User: The target is a DUF4397 domain-containing protein from Bacteroidota: MKSVKASLFIGLMLFFFASCNKPDSGASEPYPKQVNITYRVSSTMTNSLGLITYDNETGGQSSVSNPALPYSKTITKTVDKYDIITLGYFVNPAQTVKLEIVVDNQVVKSQVYTVPNAAMSYTFQ

The starting binder is a nanobody, numbered sequentially along its chain: QVQLVETGGGLVQAGGSLRLSCAASGNIFGIYLMGWFRQAPGKQRELVAAISSGGNTQYADSVKGRFTISRDNTKGSVYLQMNSLKPEDTAVYYCAANSIGGDDPSTYYWGRGTQVTVSS

The predicted pose of the binder on its target:
């Protein structure tokens, strides 16, 4: 009785332990997958009146008013193939702005703008 | 492509109100941020108010409490309610929008502007 329960419990524990083997190599994982997304915004000016917006972890958009630059925000999100994430800004005055999207510590998109407002997106492949 | 057209500008006495409208046409579902900028003679164009597609807003300090930005995502329209107008609010007001450009750099759009003149 105890040995059979212990055997099943050990089997469940081994299965549970195998199920708890973490997805630390998620870059090669099939979709859907959990990723860390970092949105970065930097500028030639450090005291910019502005607005930053980005796609958040719940499927909506979040905004930051008058952010300190350089700005960085990391979210954890489950994504599917062909999902799109977006990073945008308005600044005053016009200045040189760099936007970056980083997925699991790799820069997947980086653009430099000289206009007072722009946005960019990344599509998961 | 997106085109933006501003309406609602004009001459108003100090303390008065105006409502600016901006209608977008074209592929409006790609629009991410919308806003209003203004430019007075001899000055740089400055941000007045901005609104995300999610409804989050930003205002220049000089207009907080007097101006309200709002947005209709289904029409791709943005509005600026301007109350308690001052002579220093005199400017050409421009509607602006950002769209998603896929693998290309993002596309931004400006309207042609509408004149607001506030007399004392």
């Amino acid at each position: 009785m105890k040995s059979v329960k212990a055997s099943l419990f050990i089997g469940l524990m081994l299965f549970f332990f195998a199920s708890c083997n973490k997805p630390d190599s998620g870059a090669s994982e099939p979709y859907p997958k959990q990723v860390n997304i970092t949105y970065r915004v930097s500028s030639t000016m450090t005291n910019s009146l502005g607005l930053i917006t980005y796609d958040n972890e719940t499927g909506g958009q979040s905004s930051v008013s008058n952010p300190a630059l350089p700005y960085s925000k990391t979210i954890t999100k489950t994504v599917d193939k062909y999902d799109i994430i977006t990073l945008g800004y308005f600044v005053n005055p016009a200045q040189t702005v760099k936007l970056e999207i980083v997925v699991d510590n790799q820069v997947v998109k980086s653009q430099v703008y000289t206009v007072p407002n722009a946005a960019m997106s990344y599509t998961f492949q | 492509q997106v085109q933006l057209v501003e309406t609602g500008g004009g001459l108003v006495q100090a303390g008065g109100s105006l409502r600016l409208s901006c209608a977008a046409s074209g592929n409006i579902f790609g629009i991410y941020l919308m806003g209003w900028f203004r430019q007075a003679p001899g000055k740089q164009r400055e941000l007045v108010a901005a609104i995300s597609s999610g409804g989050n807003t930003q205002y220049a300090d000089s207009v907080k409490g007097r101006f309200t930005i709002s947005r209709d995502n289904t029409k791709g329209s943005v509005y600026l309610q301007m109350n308690s107008l001052k002579p220093e609010d005199t400017a050409v007001y421009y509607c602006a929008a950002n769209s998603i450009g896929g693998d290309d750099p993002s596309t931004y759009y400006w309207g042609r502007g509408t004149q607001v003149t506030v007399s004392s």

Expert: All structures and binding effects described here are computed predictions, not laboratory measurements.

User: Binder Gly35, in CDR1, grazes target Phe90. Would ordering Gly35Ile give me a better binder?

Expert: No, a worse one is predicted, with no reliable pose. There may be little room for a branched side chain here. The starting design remains the template, the best so far, on which each round builds.

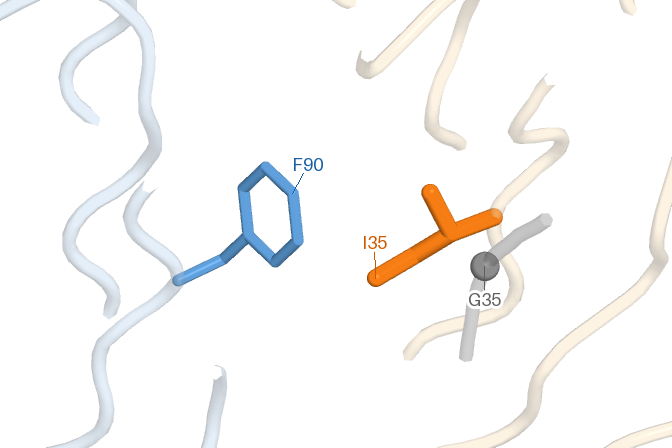
Gly35Ile near target Phe90, with the old side chain gray, the new one orange and target residues blue. Each close-up shows one of several predicted models, with close polar atoms joined by dashes; a bond that most other predictions lack is treated as absent in the text.

User: Binder Gly54, in CDR2, brushes target Gln61. Is Gly54Asp predicted to be the better binder?

Expert: Yes, predicted better, so it joins the template. Asp54 also only brushes Gln61, and binder Tyr32 loses contact with target Gly88, so the contacts don't explain the gain.

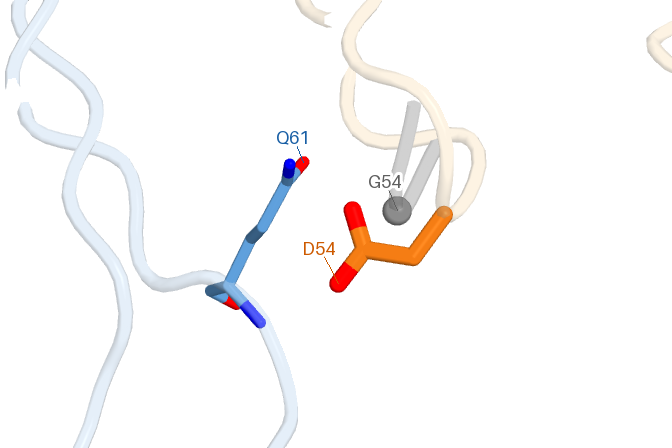
Gly54Asp beside target Gln61.

User: Next come Tyr32Ser and Gly35Trp in CDR1, with Tyr109Ala in CDR3. Tyr32 touches target Thr53, Gln61 and Thr86 and hydrogen-bonds to nearby target backbone, while Gly35 and Tyr109 graze target Phe90 and Asn117, respectively. Is this likely to hurt the interaction?

Expert: Yes, it likely hurts badly, and the template stays. No dependable complex emerges. Losing the ring at 32 or crowding position 35 could be responsible, but the changes aren't separated.

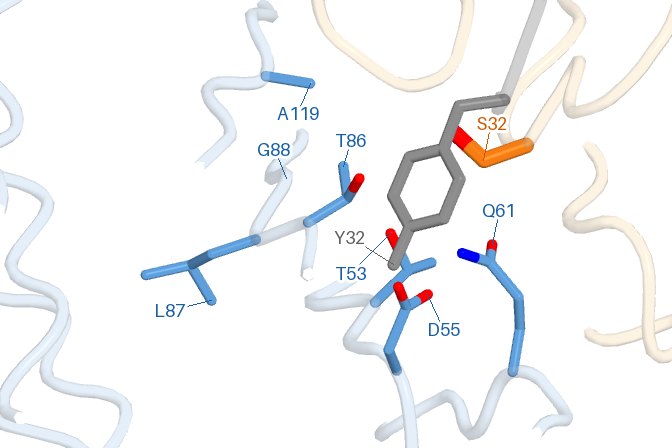
Tyr32Ser among target Thr53, Asp55, Gln61 and Thr86.

User: Binder Gln58, in CDR2, touches target Leu51 and hydrogen-bonds to target Ser65 and Asn66. Would Gln58Tyr give me a better binder than I have now?

Expert: Yes, a far better one is predicted, and it becomes the template. The ring lies against target Leu49, Gly50, Leu51 and Asn66, suggesting that covering this largely nonpolar patch outweighs the lost hydrogen bonds. In CDR3, binder Tyr108 and Tyr109 gain contacts while Asn98 loses some.

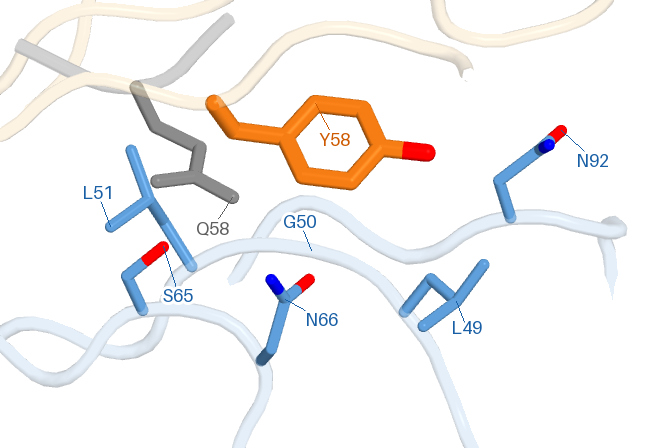
Gln58Tyr with target Leu49, Gly50, Leu51, Ser65 and Asn66.

User: Binder Tyr32 now rests against target Gln61 and Thr86. Is Tyr32Trp predicted to bind better?

Expert: No, predicted worse, so Tyr32 stays. Tryptophan reaches the same residues, and its extra bulk may simply fit less comfortably.

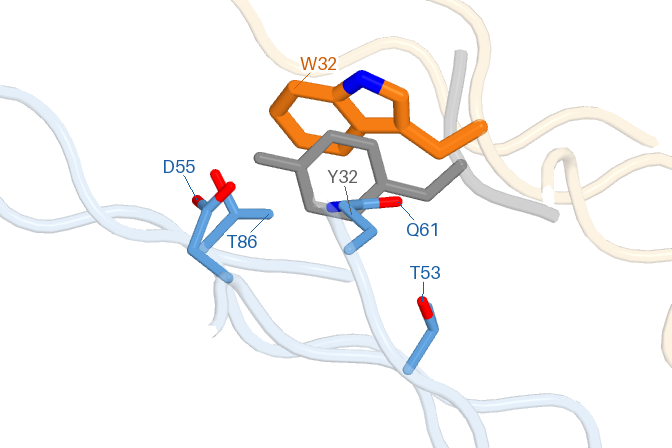
Tyr32Trp near target Thr53, Asp55, Gln61 and Thr86.

User: Consider Tyr32Ile with Ala50Arg in CDR2 and Tyr108Glu in CDR3. Tyr32 meets target Gln61 and Thr86, Ala50 meets target Phe90, and Tyr108 lies along target Tyr113, Val115, Asn117 and Ala118. Is binding likely to suffer?

Expert: Yes, a large loss is expected, and the template is unchanged. The variant can't be placed with confidence. Putting charges into packed positions is plausibly costly, though no single change can be blamed.

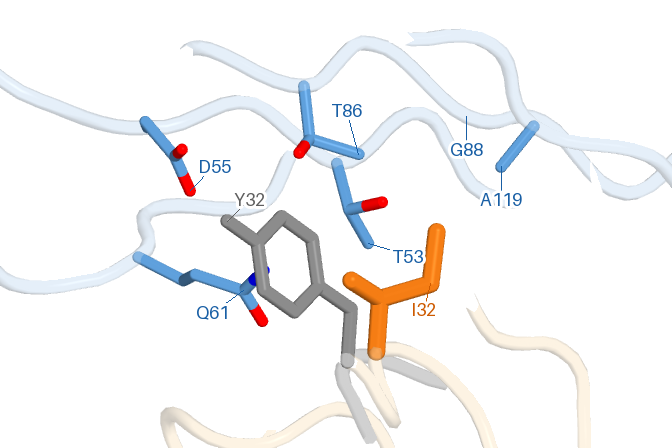
Tyr32Ile among target Thr53, Gln61, Thr86 and Gly88.

User: Binder Asn98, in CDR3, hydrogen-bonds to the backbone of target Ala118 and touches target Ala119. Would ordering Asn98Met get me a better binder?

Expert: No, a far worse one is predicted, so Asn98 stays. Methionine contacts target Phe90, Ala118 and Ala119 but lacks the amide's hydrogen bond, which probably matters more. Binder Asp54 and Asn56 also lose their bonds to target Ser63.

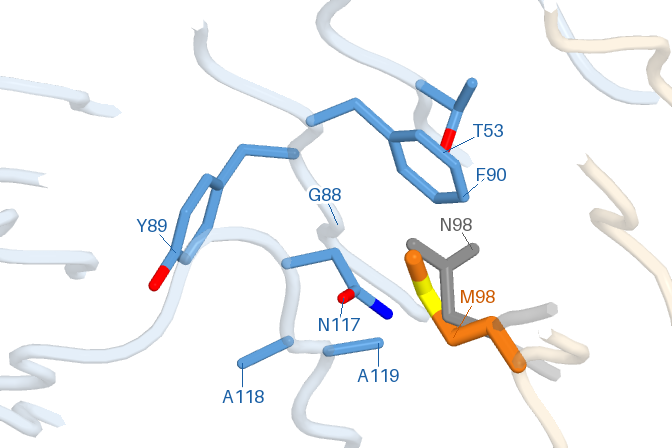
Asn98Met with target Phe90, Asn117, Ala118 and Ala119.

User: Binder Ile100, in CDR3, leans on target Ile84. Is Ile100Val predicted to be the better binder?

Expert: Yes, predicted better, and it is carried forward. Valine sits against target Ala119, Met120 and Ser121 instead, perhaps because a shorter side chain lets the loop settle along that strand.

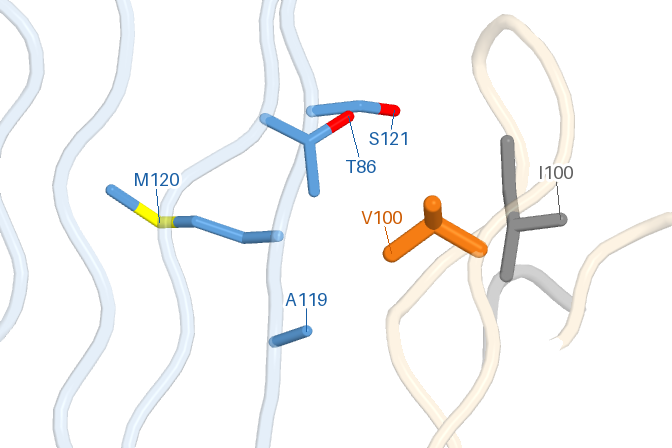
Ile100Val near target Ala119, Met120 and Ser121, with the old binder laid onto the new pose.

User: Take Tyr32Phe, Leu33Glu and Asp54Gly together. Tyr32 now hydrogen-bonds to target Asp55 and Thr86, its CDR1 neighbor Leu33 touches target Thr53, Gly88, Tyr89 and Phe90, and Asp54 hydrogen-bonds to target Gln61. Are they likely to hurt the interaction?

Expert: Yes, they likely hurt it severely, so the template holds. There is no trustworthy pose. Burying glutamate near aromatic residues is one possible cause, but this round alone can't establish that.

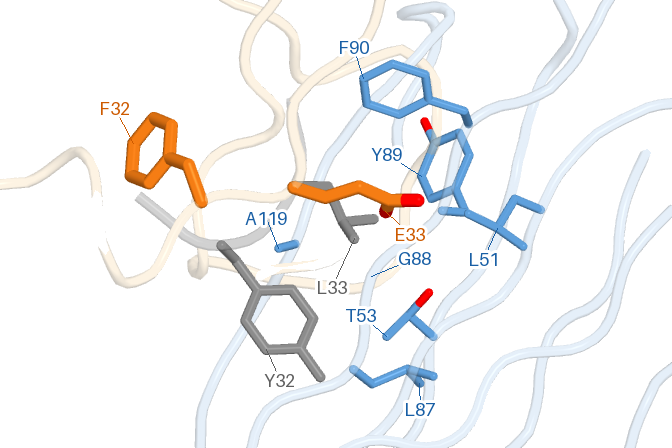
Tyr32Phe and Leu33Glu laid onto the earlier design's pose, near target Thr53, Gly88, Tyr89 and Phe90.

User: Starting from those same residues and contacts, would Tyr32Phe, Leu33Met and Asp54Gly give me a better binder?

Expert: Yes, a better one is predicted, and all three enter the template. Met33 keeps leucine's contacts and adds target Leu51. Phe32 gives up the hydroxyl's bonds but gains target Tyr54 and Leu87, while Gly54 retains a backbone bond to target Gln61. Only position 33 differs from the previous round's variant, so methionine is strongly favored over glutamate, probably because the site is nonpolar.

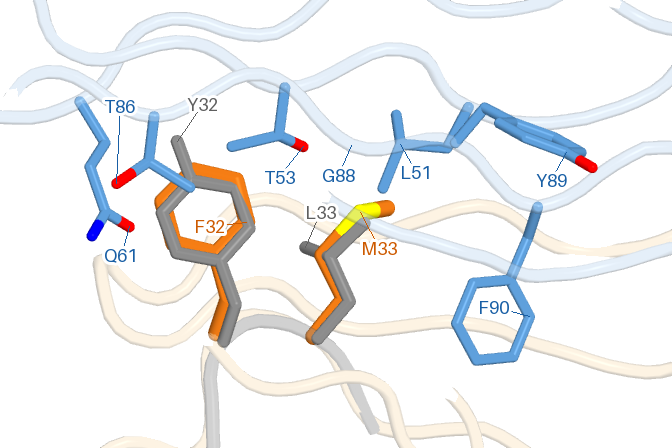
Tyr32Phe and Leu33Met with target Leu51, Thr53, Thr86 and Phe90.

User: Binder Tyr108 lies against target Val115, Asn117 and Ala118. Is Tyr108Arg predicted to bind better?

Expert: No, predicted worse, so Tyr108 stays. Arginine keeps those neighbors and even adds hydrogen bonds to Asn117, so the contacts leave the loss unexplained.

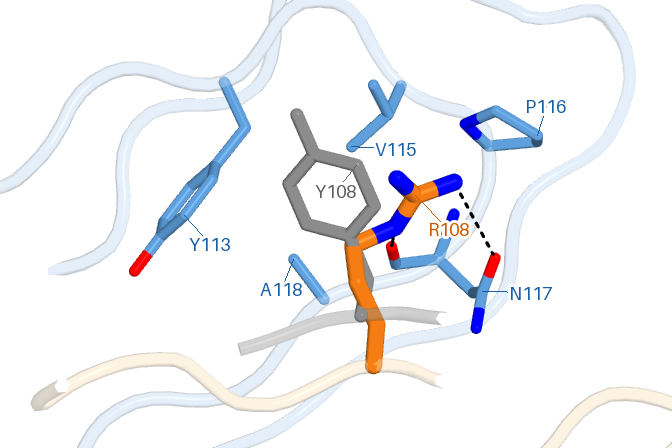
Tyr108Arg beside target Val115, Asn117 and Ala118.

User: Binder Ala96, in CDR3, touches target Phe90. Is Ala96Arg likely to weaken binding?

Expert: Yes, it is expected to weaken it greatly, and Ala96 is kept. No convincing complex forms, possibly because a long, charged side chain can't fit beside that ring.

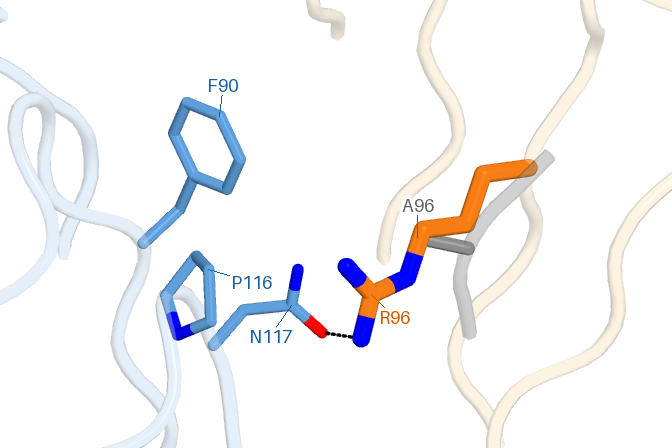
Ala96Arg near target Phe90, Pro116 and Asn117.

User: Binder Phe32 contacts target Thr53, Tyr54, Gln61, Thr86, Leu87 and Gly88. Would ordering the reversal, Phe32Tyr, give me a better binder?

Expert: No, an equivalent one is predicted, so the template keeps Phe32. Tyrosine regains hydrogen bonds to target Asp55 and Thr86 but loses Tyr54 and Leu87. The ring seems to matter more than the hydroxyl.

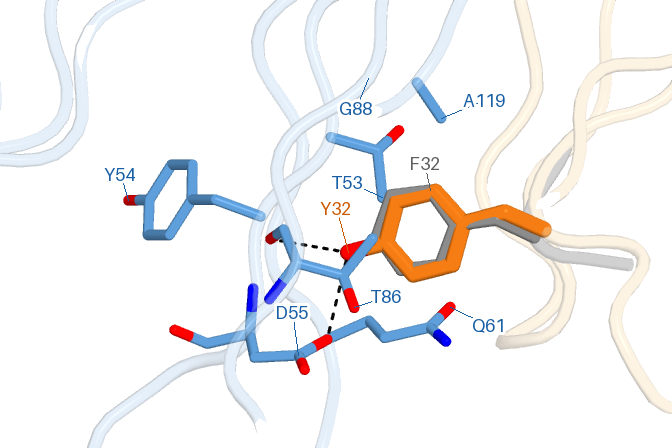
Phe32Tyr among target Thr53, Tyr54, Asp55 and Thr86.

User: Binder Asn98 now hydrogen-bonds to target Asn117 and the backbone of target Tyr89 and Ala118. Is Asn98Arg predicted to be the better binder?

Expert: No, predicted far worse, and the template stands. The pose is uncertain, but arginine, like methionine, probably can't reproduce the short amide's bonding geometry.

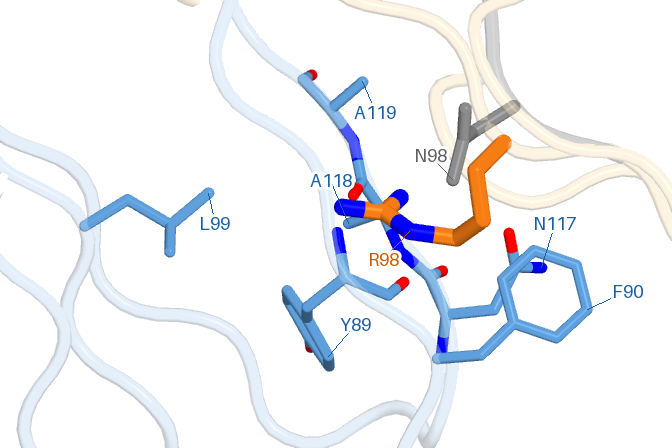
Asn98Arg laid onto the earlier design's pose, near target Tyr89, Asn117 and Ala118.

User: What about Met33Asn, Asn98Val and Ser99Val? Met33 touches target Leu51, Thr53 and Gly88 through Phe90, Asn98 makes the bonds just described, and Ser99, in CDR3, skims target Ala119. Is the interaction likely to suffer?

Expert: Yes, a large loss is predicted, so none is kept. Asn33 hydrogen-bonds to Thr53 but rests only against Phe90, Val98 touches target Asn117 through Ala119 without hydrogen bonds, and Val99 makes no lasting contact. Reduced packing and lost bonds may both contribute.

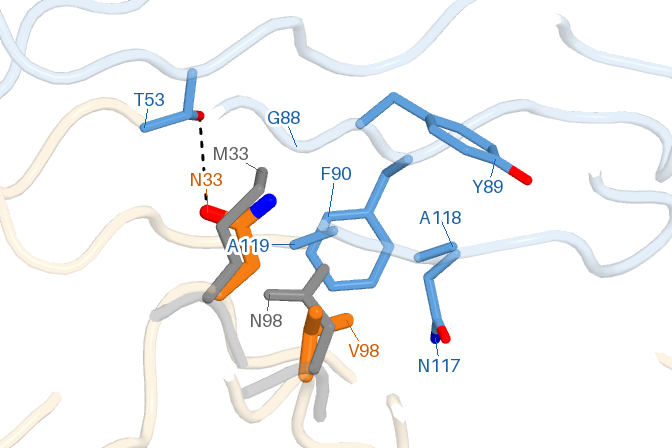
Met33Asn and Asn98Val with target Thr53, Phe90, Asn117 and Ala118.

User: Which design comes out best overall?

Expert: The template carrying Tyr32Phe, Leu33Met, Gln58Tyr and Ile100Val, with position 54 back to glycine. It is predicted to bind far better than the start, with a confidently modelled interface.

Its sequence is: QVQLVETGGGLVQAGGSLRLSCAASGNIFGIFMMGWFRQAPGKQRELVAAISSGGNTYYADSVKGRFTISRDNTKGSVYLQMNSLKPEDTAVYYCAANSVGGDDPSTYYWGRGTQVTVSS

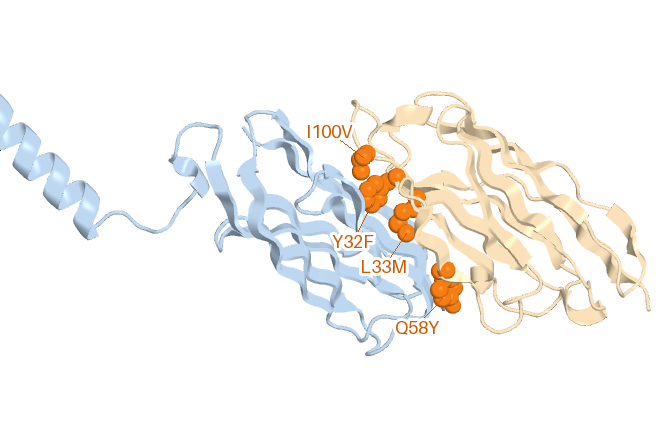
The final complex, with the target pale blue, the binder pale orange and side chains that differ from the start as orange spheres.

User: What does this target want from a binder?

Expert: The predictions favor nonpolar cover for its strands. On the binder, that means tyrosine at 58 over target Leu49 through Leu51, valine at 100 along target Ala119 through Ser121, and phenylalanine or tyrosine at 32. Position 33 suits a hydrophobic side chain, though methionine's advantage over leucine is never isolated. The key polar residue appears to be binder Asn98, which bonds to target backbone.

They also favor keeping binder Gly35 and Ala96 small beside target Phe90, and tyrosine over arginine at binder position 108. They argue against tryptophan at 32, glutamate at 33, and trading Asn98 for a longer side chain.